Mutating a minibinder against a lipocalin-like domain

The target is a lipocalin-like domain-containing protein from the Bacteroidota/Chlorobiota group. The site spans several strands, neighbouring loops and a short helical stretch.

Target sequence: MIFNLIISLIIITLNEDVEKENLVGNWERVCLENDALGFQISHCNFFGDREMFINEWNYIEMTYKNGERRFYDYSLDGDKLKIFHKYNEEVNTNITIDGDTLIIESKEIYNEMMNRKFEAEYNRVYFVRDN

The starting binder has 71 residues: KIRVELDPDTDIDDDIGLNNPPFLRAVLKQLYKMAAKAIKEGDIEKAREIIEKIKKVKKFLKEVIKELEKQ

The predicted pose of the binder on its target:
Amino acid sequence: MIFNLIISLIIITLNEDVEKENLVGNWERVCLENDALGFQISHCNFFGDREMFINEWNYIEMTYKNGERRFYDYSLDGDKLKIFHKYNEEVNTNITIDGDTLIIESKEIYNEMMNRKFEAEYNRVYFVRDN
Amino acid sequence: KIRVELDPDTDIDDDIGLNNPPFLRAVLKQLYKMAAKAIKEGDIEKAREIIEKIKKVKKFLKEVIKELEKQ
């Protein structure tokens, strides 16, 4: 019993809930990485190639490099961020906020061009809080 | 371990991850660059390893394109 309680406590302390007030705001994508092909792949653009505005009313606005905008509903439960895409597709993510850095991790990738959801071993996207 | 860093100017589709041709082509482009560098530097073992990764990614890209053609 004590051993099981210790394991449970360790798991809880490694998973921190994200407060919506810390998630709300403007974010700039600066890096993405994954190792799904059996080797590490990364892409970093420190001038930002994607702006993300998250509001308190469960709404995300993504602004792309060419000025295109896309809009998504979201729900937040603890550290779990669910993003609702076109055609009622859901992408489940886990998020971490460390100061001005937002990390979004997912094993589900929705490709809007193909209108298809793909599974991946590991994907991680980094955002920096924009003023 | 092989680590691929894509050029900052790479135009990546909004879909974060695997199974899209633009992303896979960007990965291939970088792997070819890395293989050429390894050969130029005389690191034949690294070049051989990179070439094996290229073969795997090319095979996967063909599978993705086939899947796209089924729509």

The binder's first strand pairs with the backbone of target Gln40 and Ser42. A long loop then passes target His43, Tyr64 and Leu37, and two helices help cover target Phe39 and Ile41. All structures here are generated by a model, and all effects on binding are predicted by scoring them, not measured. Each round mutates the best design so far, called the parent.

Round 1 combines R3I and N19G, and scores level with the parent. Binder Ile3 rests against target Gln40 as the arginine did. Binder Asn19 only grazed target Asn111, and the glycine is similarly peripheral, brushing Asn111, Met113 and Met114. Neither mutation is kept.

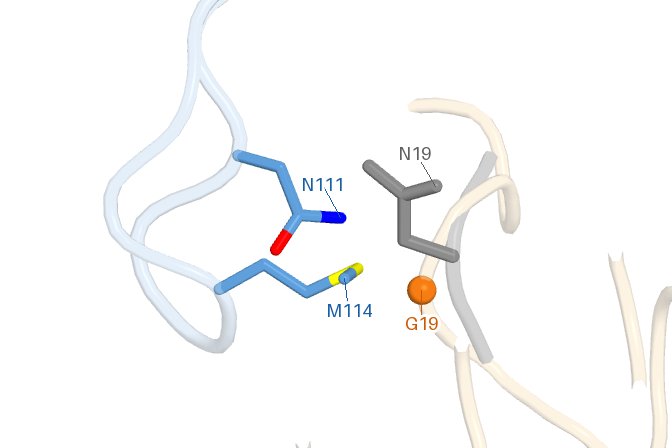
N19G near target Asn111 and Met114, with the binders overlaid, the old side chain gray, the new orange and target residues blue. In every panel, a dashed line is a polar contact in that particular model; the text goes by what most predictions agree on, which may be fewer bonds.

Round 2 makes V27Y and E67W, for a large predicted loss. In the parent, binder Val27 lies against target Phe39 and Ile41, while binder Glu67 has no stable contact. The mutant cannot be placed reliably. Tyrosine may crowd a space suited to valine, though the tryptophan could also be responsible.

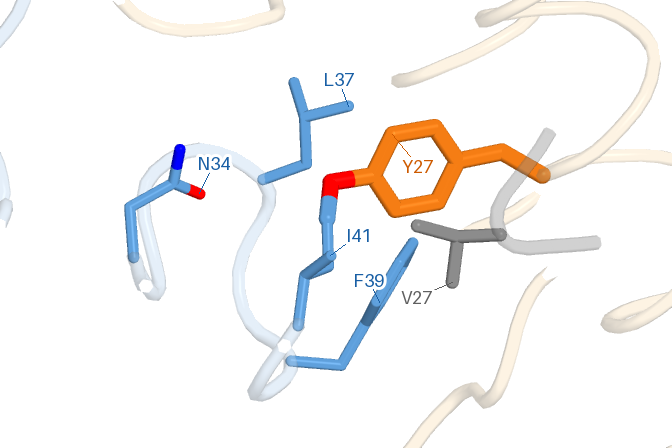
V27Y with target Asn34, Leu37, Phe39 and Ile41.

Round 3 makes I16D alone, which outperforms the parent in silico. The binder's isoleucine only skimmed target Arg29, Ile109 and Asn123. Asp16 instead hydrogen-bonds to target Tyr64 and forms a salt bridge with Arg70, despite the like charge of Glu112 nearby. A carboxylate probably suits these polar surroundings better than a poorly buried hydrocarbon. This design becomes the parent.

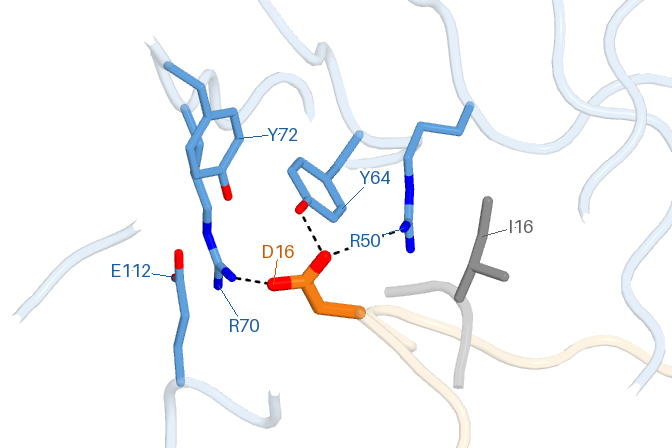
I16D, with the binders overlaid, near target Arg50, Tyr64, Arg70 and Glu112.

In round 4, with R3I, D14N, K53A and E67F, the modelled interaction gets stronger. Binder Asp14 had no persistent contact, whereas Asn14 lies against target Tyr64, hydrogen-bonds to Glu68 and makes a backbone hydrogen bond to Arg50. An amide can donate a hydrogen bond to a glutamate that would repel an aspartate. Binder Phe67 covers target Met113 and Met114, where the glutamate reached only Met114, and aromatic rings generally sit well on methionine.

Binder Ile3 and Ala53 retain contact with target Gln40 and Phe39, respectively, but give up a salt bridge to Glu33 and a hydrogen bond to the Gly38 backbone. Binder Asp16 also loses its salt bridge. No mutation can be credited separately, and all four are carried forward.

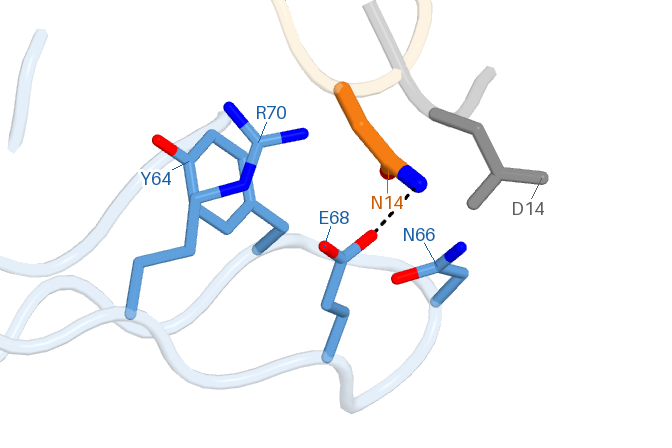
D14N with target Tyr64, Asn66, Glu68 and Arg70.

Round 5 introduces K1L, I2V, I12Y and D15T, and scores far below the parent. Binder Asp15 formed a salt bridge with target Arg70 and touched Asn111; threonine does neither, and the missing charge is a plausible cause. Binder Tyr12 adds a hydrogen bond to target His43, Val2 keeps the isoleucine's contacts, and Leu1 loses only a glancing touch on target Gln40.

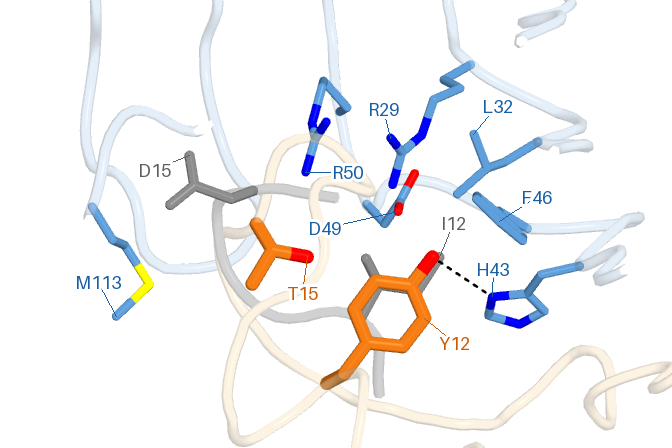
D15T and I12Y with target residues including His43, Asp49, Arg50 and Met113.

Round 6 brings K1E, V4I, D7N and L68F, and the result is inferior by the score. Binder Ile4 preserves the strand pairing and adds contact with target Ile41, Asn7 gains a backbone hydrogen bond to target His43, and Phe68 stays on target Met113. Binder Glu1 has no lasting contact. The cost may lie in the loop, where binder Thr10 loses its backbone hydrogen bond to target His43 and Asn14 switches its own from target Arg50 to Arg70.

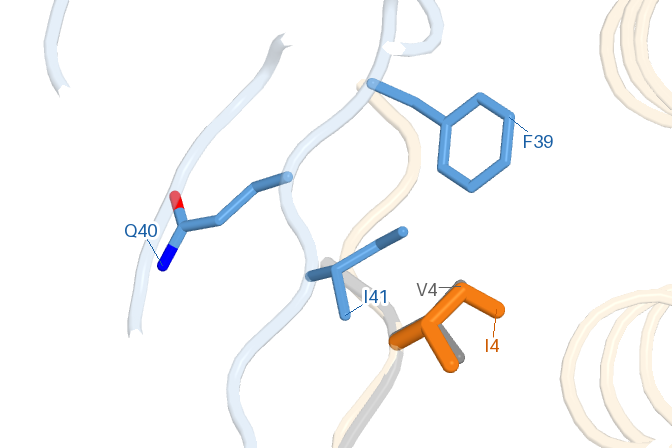
V4I with target Phe39, Gln40 and Ile41.

Round 7 tests D16E, L18R, L31Q and V64L, which together underperform badly in silico. No dependable pose emerges. In the parent, binder Leu18 nestles against target Leu37, Ile109 and Phe118, and Leu31 against target Phe39, while binder positions 16 and 64 make only faint contact. Putting charged or polar groups on those hydrophobic patches is a likely, though unisolated, cause.

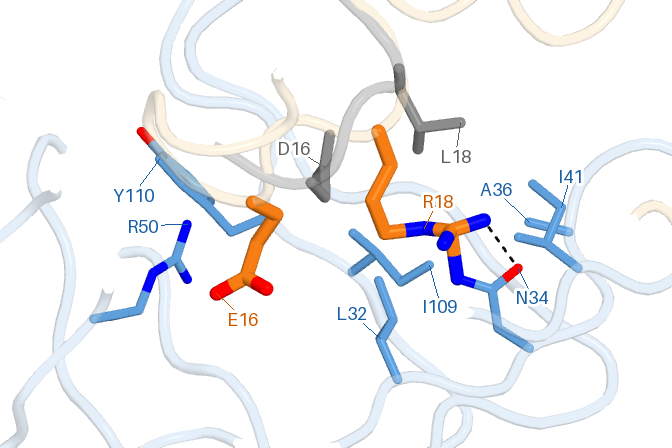
L18R and D16E with target residues including Leu32, Ala36, Arg50 and Ile109.

Round 8 pairs N19G with P22N, and the score is essentially unchanged. Binder Asn19 hydrogen-bonded to target Asn111 and lay against Met113 and Met114; glycine leaves only light contact with Asn111 and Met113. Binder position 22 stays off the interface. The asparagine's contacts seem dispensable, but the parent stays.

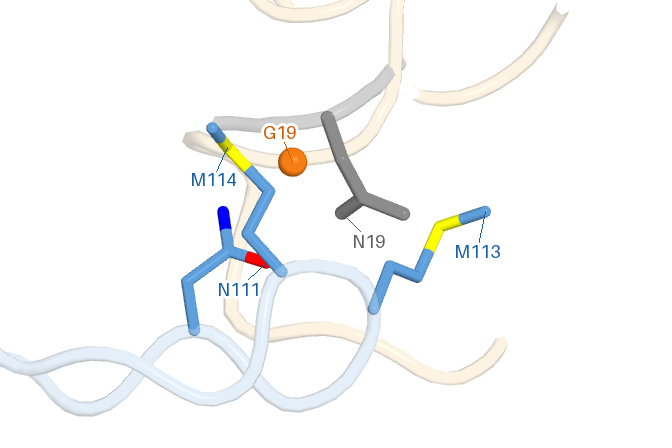
N19G with target Asn111, Met113 and Met114.

In round 9, L18E alone makes the modelled interaction much weaker. The binder's glutamate still touches target Ile109 and gains contact with Asn111, including a backbone hydrogen bond, but it abandons Leu37 and Phe118. This isolated change suggests that the patch needs a nonpolar side chain, since burying a carboxylate means stripping away its water.

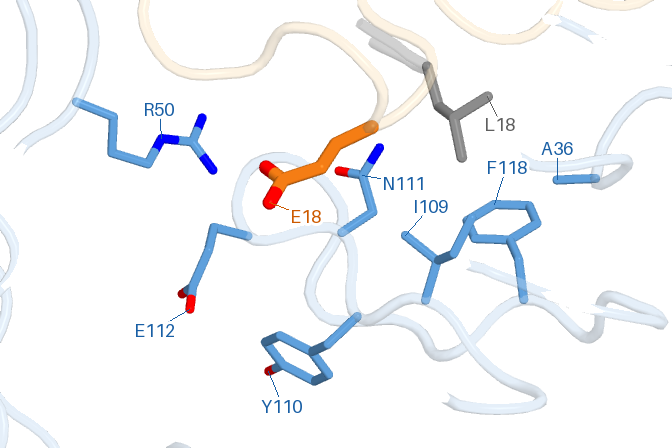
L18E with target residues including Ala36, Ile109, Asn111 and Phe118.

Round 10 makes P8V and L68H, a predicted loss. Binder Pro8 made a backbone hydrogen bond to target His43 and leaned on Asn45, whereas valine hardly reaches either. Binder His68 remains on target Met113. Hydrogen bonds from binder Thr10 and Asn14 also disappear, so proline's rigidity may help hold the loop in place.

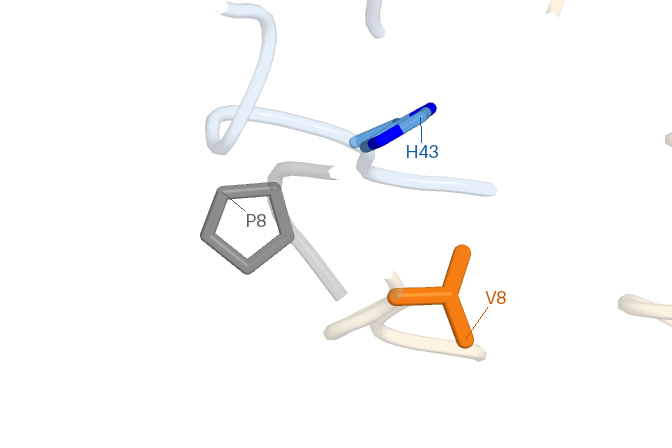
P8V, with the binders overlaid, beside target His43.

Round 11, with I2L and V57I, is far inferior by the score. Binder Leu2 keeps the contact with target Phe39 and the pairing with Gln40, and Ile57 adds target Leu37 to the valine's contact with Phe39. These local contacts do not explain the drop. Farther away, binder Asn14 lets go of target Tyr64 and Glu68, perhaps reflecting a shifted fit.

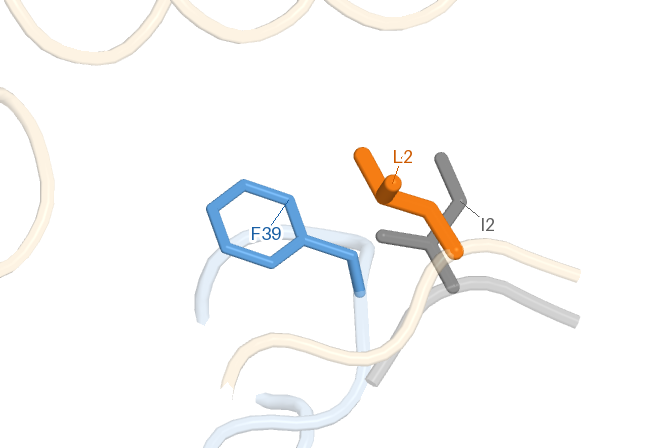
I2L beside target Phe39.

Round 12 combines D9N and N19G, for a large predicted gain. Binder position 9 has no stable target contact before or after, and Gly19 again gives up the hydrogen bond to target Asn111 and the close contact with the methionines. The contacts leave the gain unexplained. Since N19G appeared in two neutral rounds, D9N or the combination may matter, perhaps by easing repulsion within the acidic binder loop. Both mutations enter the parent.

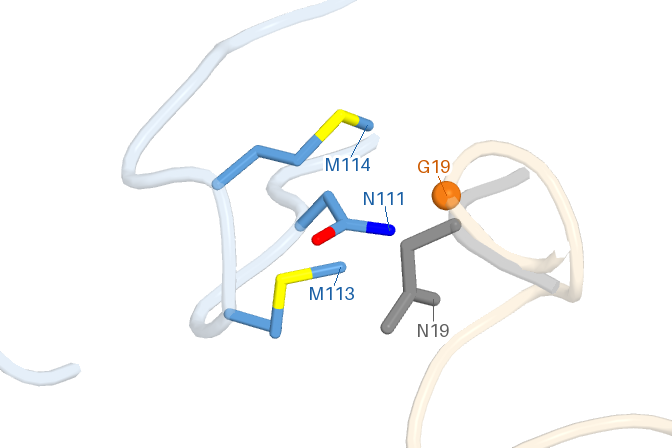
N19G beside target Asn111, Met113 and Met114.

With T10A and K58Q, round 13 scores well below the parent. Binder Thr10 made a backbone hydrogen bond to target His43, which alanine only grazes. Binder position 58 is off the interface either way. Along the loop, binder Asp13 loses its hold on target Arg50, and Asp15 on target Asn111 and Glu112, suggesting a disturbance that spreads.

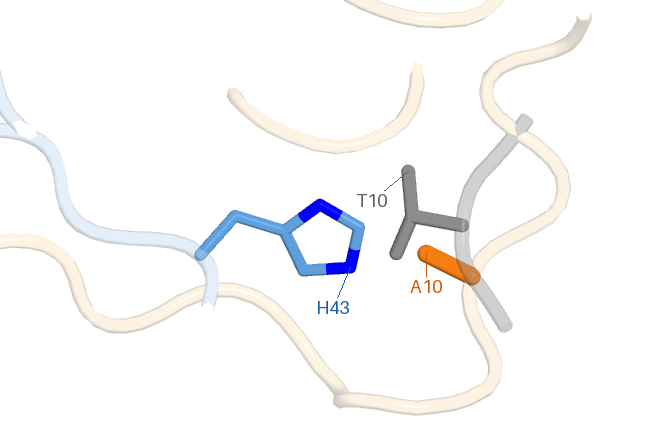
T10A beside target His43.

Round 14 applies D15E, D16L, L18M and A53G, and the modelled interaction weakens sharply. Binder Asp15 had a salt bridge with target Arg70 and hydrogen bonds to Arg50 and Glu112. Glutamate keeps the charge but none of these bonds, so length probably matters too. Binder Leu16 moves to target Arg50, losing the aspartate's contact with Ile109 and hydrogen bond to Asn111. Binder Met18 keeps target Ala36 but not Leu37 or Phe118, and Gly53 scarcely reaches target Phe39. The blame cannot be divided among them.

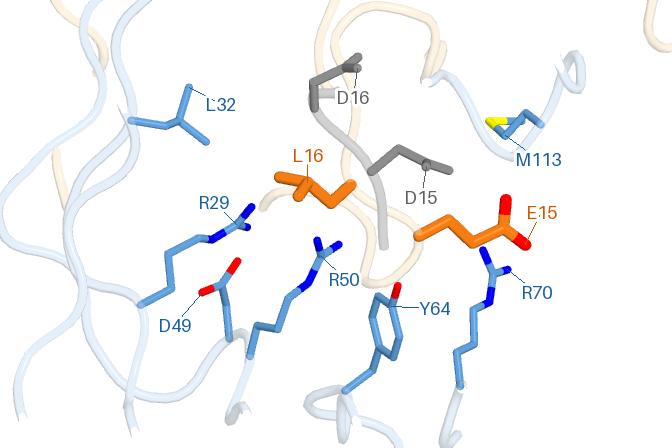
D15E and D16L, with the binders overlaid, near target residues including Arg50, Tyr64 and Arg70.

Round 15 makes only I12F, and it underperforms by a wide margin in silico. The ring lies against target His43 as the binder's isoleucine did, but binder Asp13 loses its bond to target Arg50, and Asn14 leaves target Tyr64 and Glu68. A bulky aromatic may displace the loop, which would also fit the result with Tyr12 in round 5.

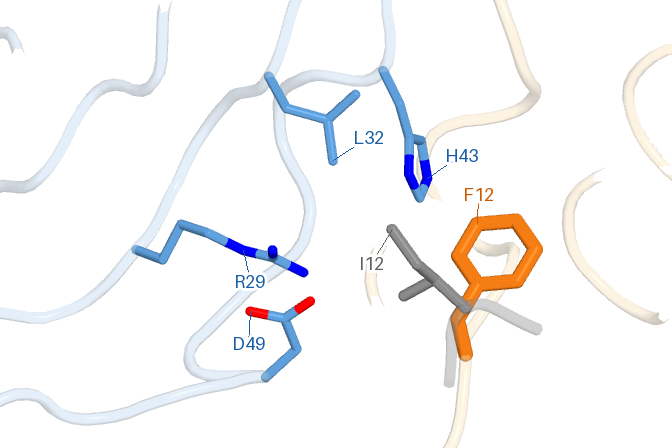
I12F with target Arg29, Leu32, His43 and Asp49.

Round 16 tests T10A by itself, giving a large predicted loss. The backbone hydrogen bond from binder position 10 to target His43 disappears, so K58Q is not needed to account for round 13. Alanine has the same backbone atoms, which suggests that the threonine side chain helps position them.

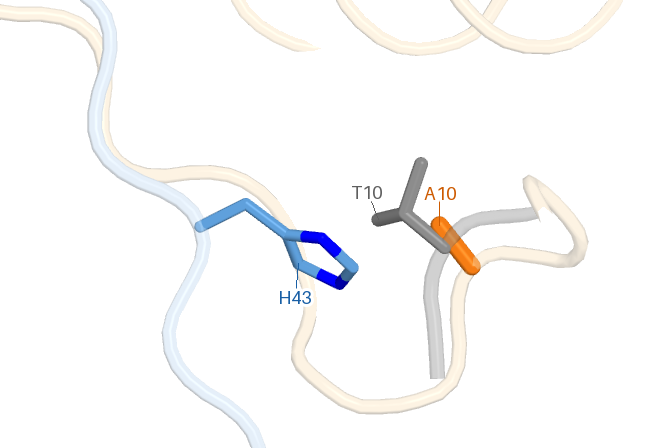
T10A with target His43.

Round 17 makes D13G, which scores far below the parent. Binder Gly13 retains the backbone hydrogen bond to target Arg50, but neighbouring Asn14 loses its own. Glycine's flexibility may loosen the loop, although the contacts explain little of so large a drop.

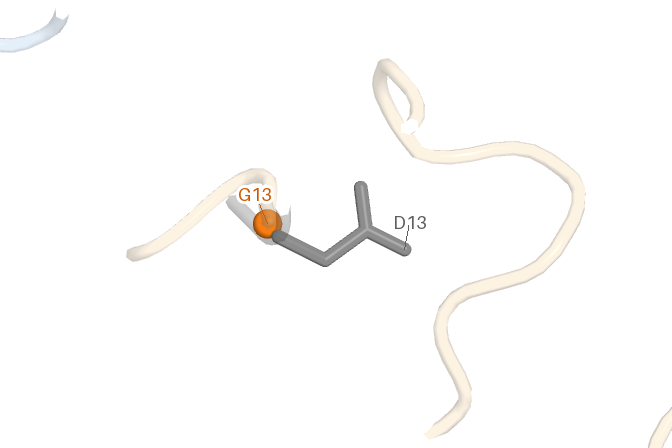
D13G, with no target residue close enough to be drawn.

The best design overall comes from round 12 and carries R3I, D9N, D14N, I16D, N19G, K53A and E67F. It scores far above the start, and its interface is predicted with confidence.

Final sequence: KIIVELDPNTDIDNDDGLGNPPFLRAVLKQLYKMAAKAIKEGDIEKAREIIEAIKKVKKFLKEVIKFLEKQ

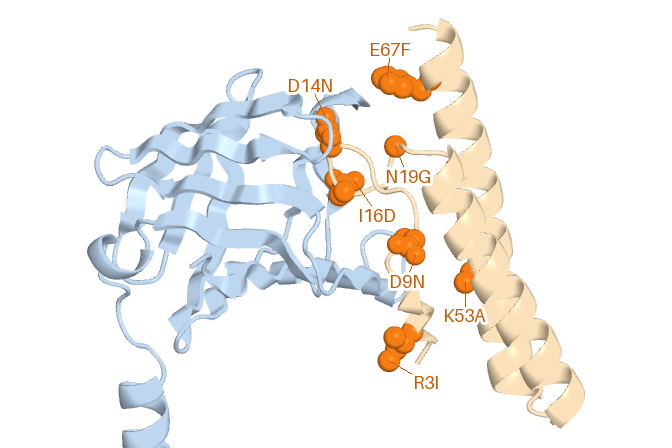
The final complex, with the target pale blue, the binder pale orange and side chains that differ from the start as orange spheres.

The predictions favor a binder that pairs its strand, through Ile2, Val4 and Leu6, with target Gln40 and Ser42, and surrounds target Phe39 with aliphatic side chains at binder positions 2, 4, 27, 31, 53 and 57. Binder Leu18 fills the hydrophobic patch at target Leu37 and Phe118 alongside binder Phe60, while binder Phe67 and Leu68 cover the target's methionines.

In the binder loop, they favor Pro8, Thr10 and Ile12 along target His43, followed by short polar residues: Asp13 by target Arg50, Asn14 by Glu68, Asp15 by Arg70 and Asp16 by Asn111. Binder Asn9 and Gly19 are favored as a pair, despite making little contact.

The clearest things to avoid in the binder, each a predicted loss on its own, are alanine at position 10, phenylalanine at 12, glycine at 13 and glutamate at 18. Combined mutations also caution against replacing Asp15 or enlarging the residues around target Phe39. An added contact is unlikely to pay if the loop loses its hydrogen bonds in exchange.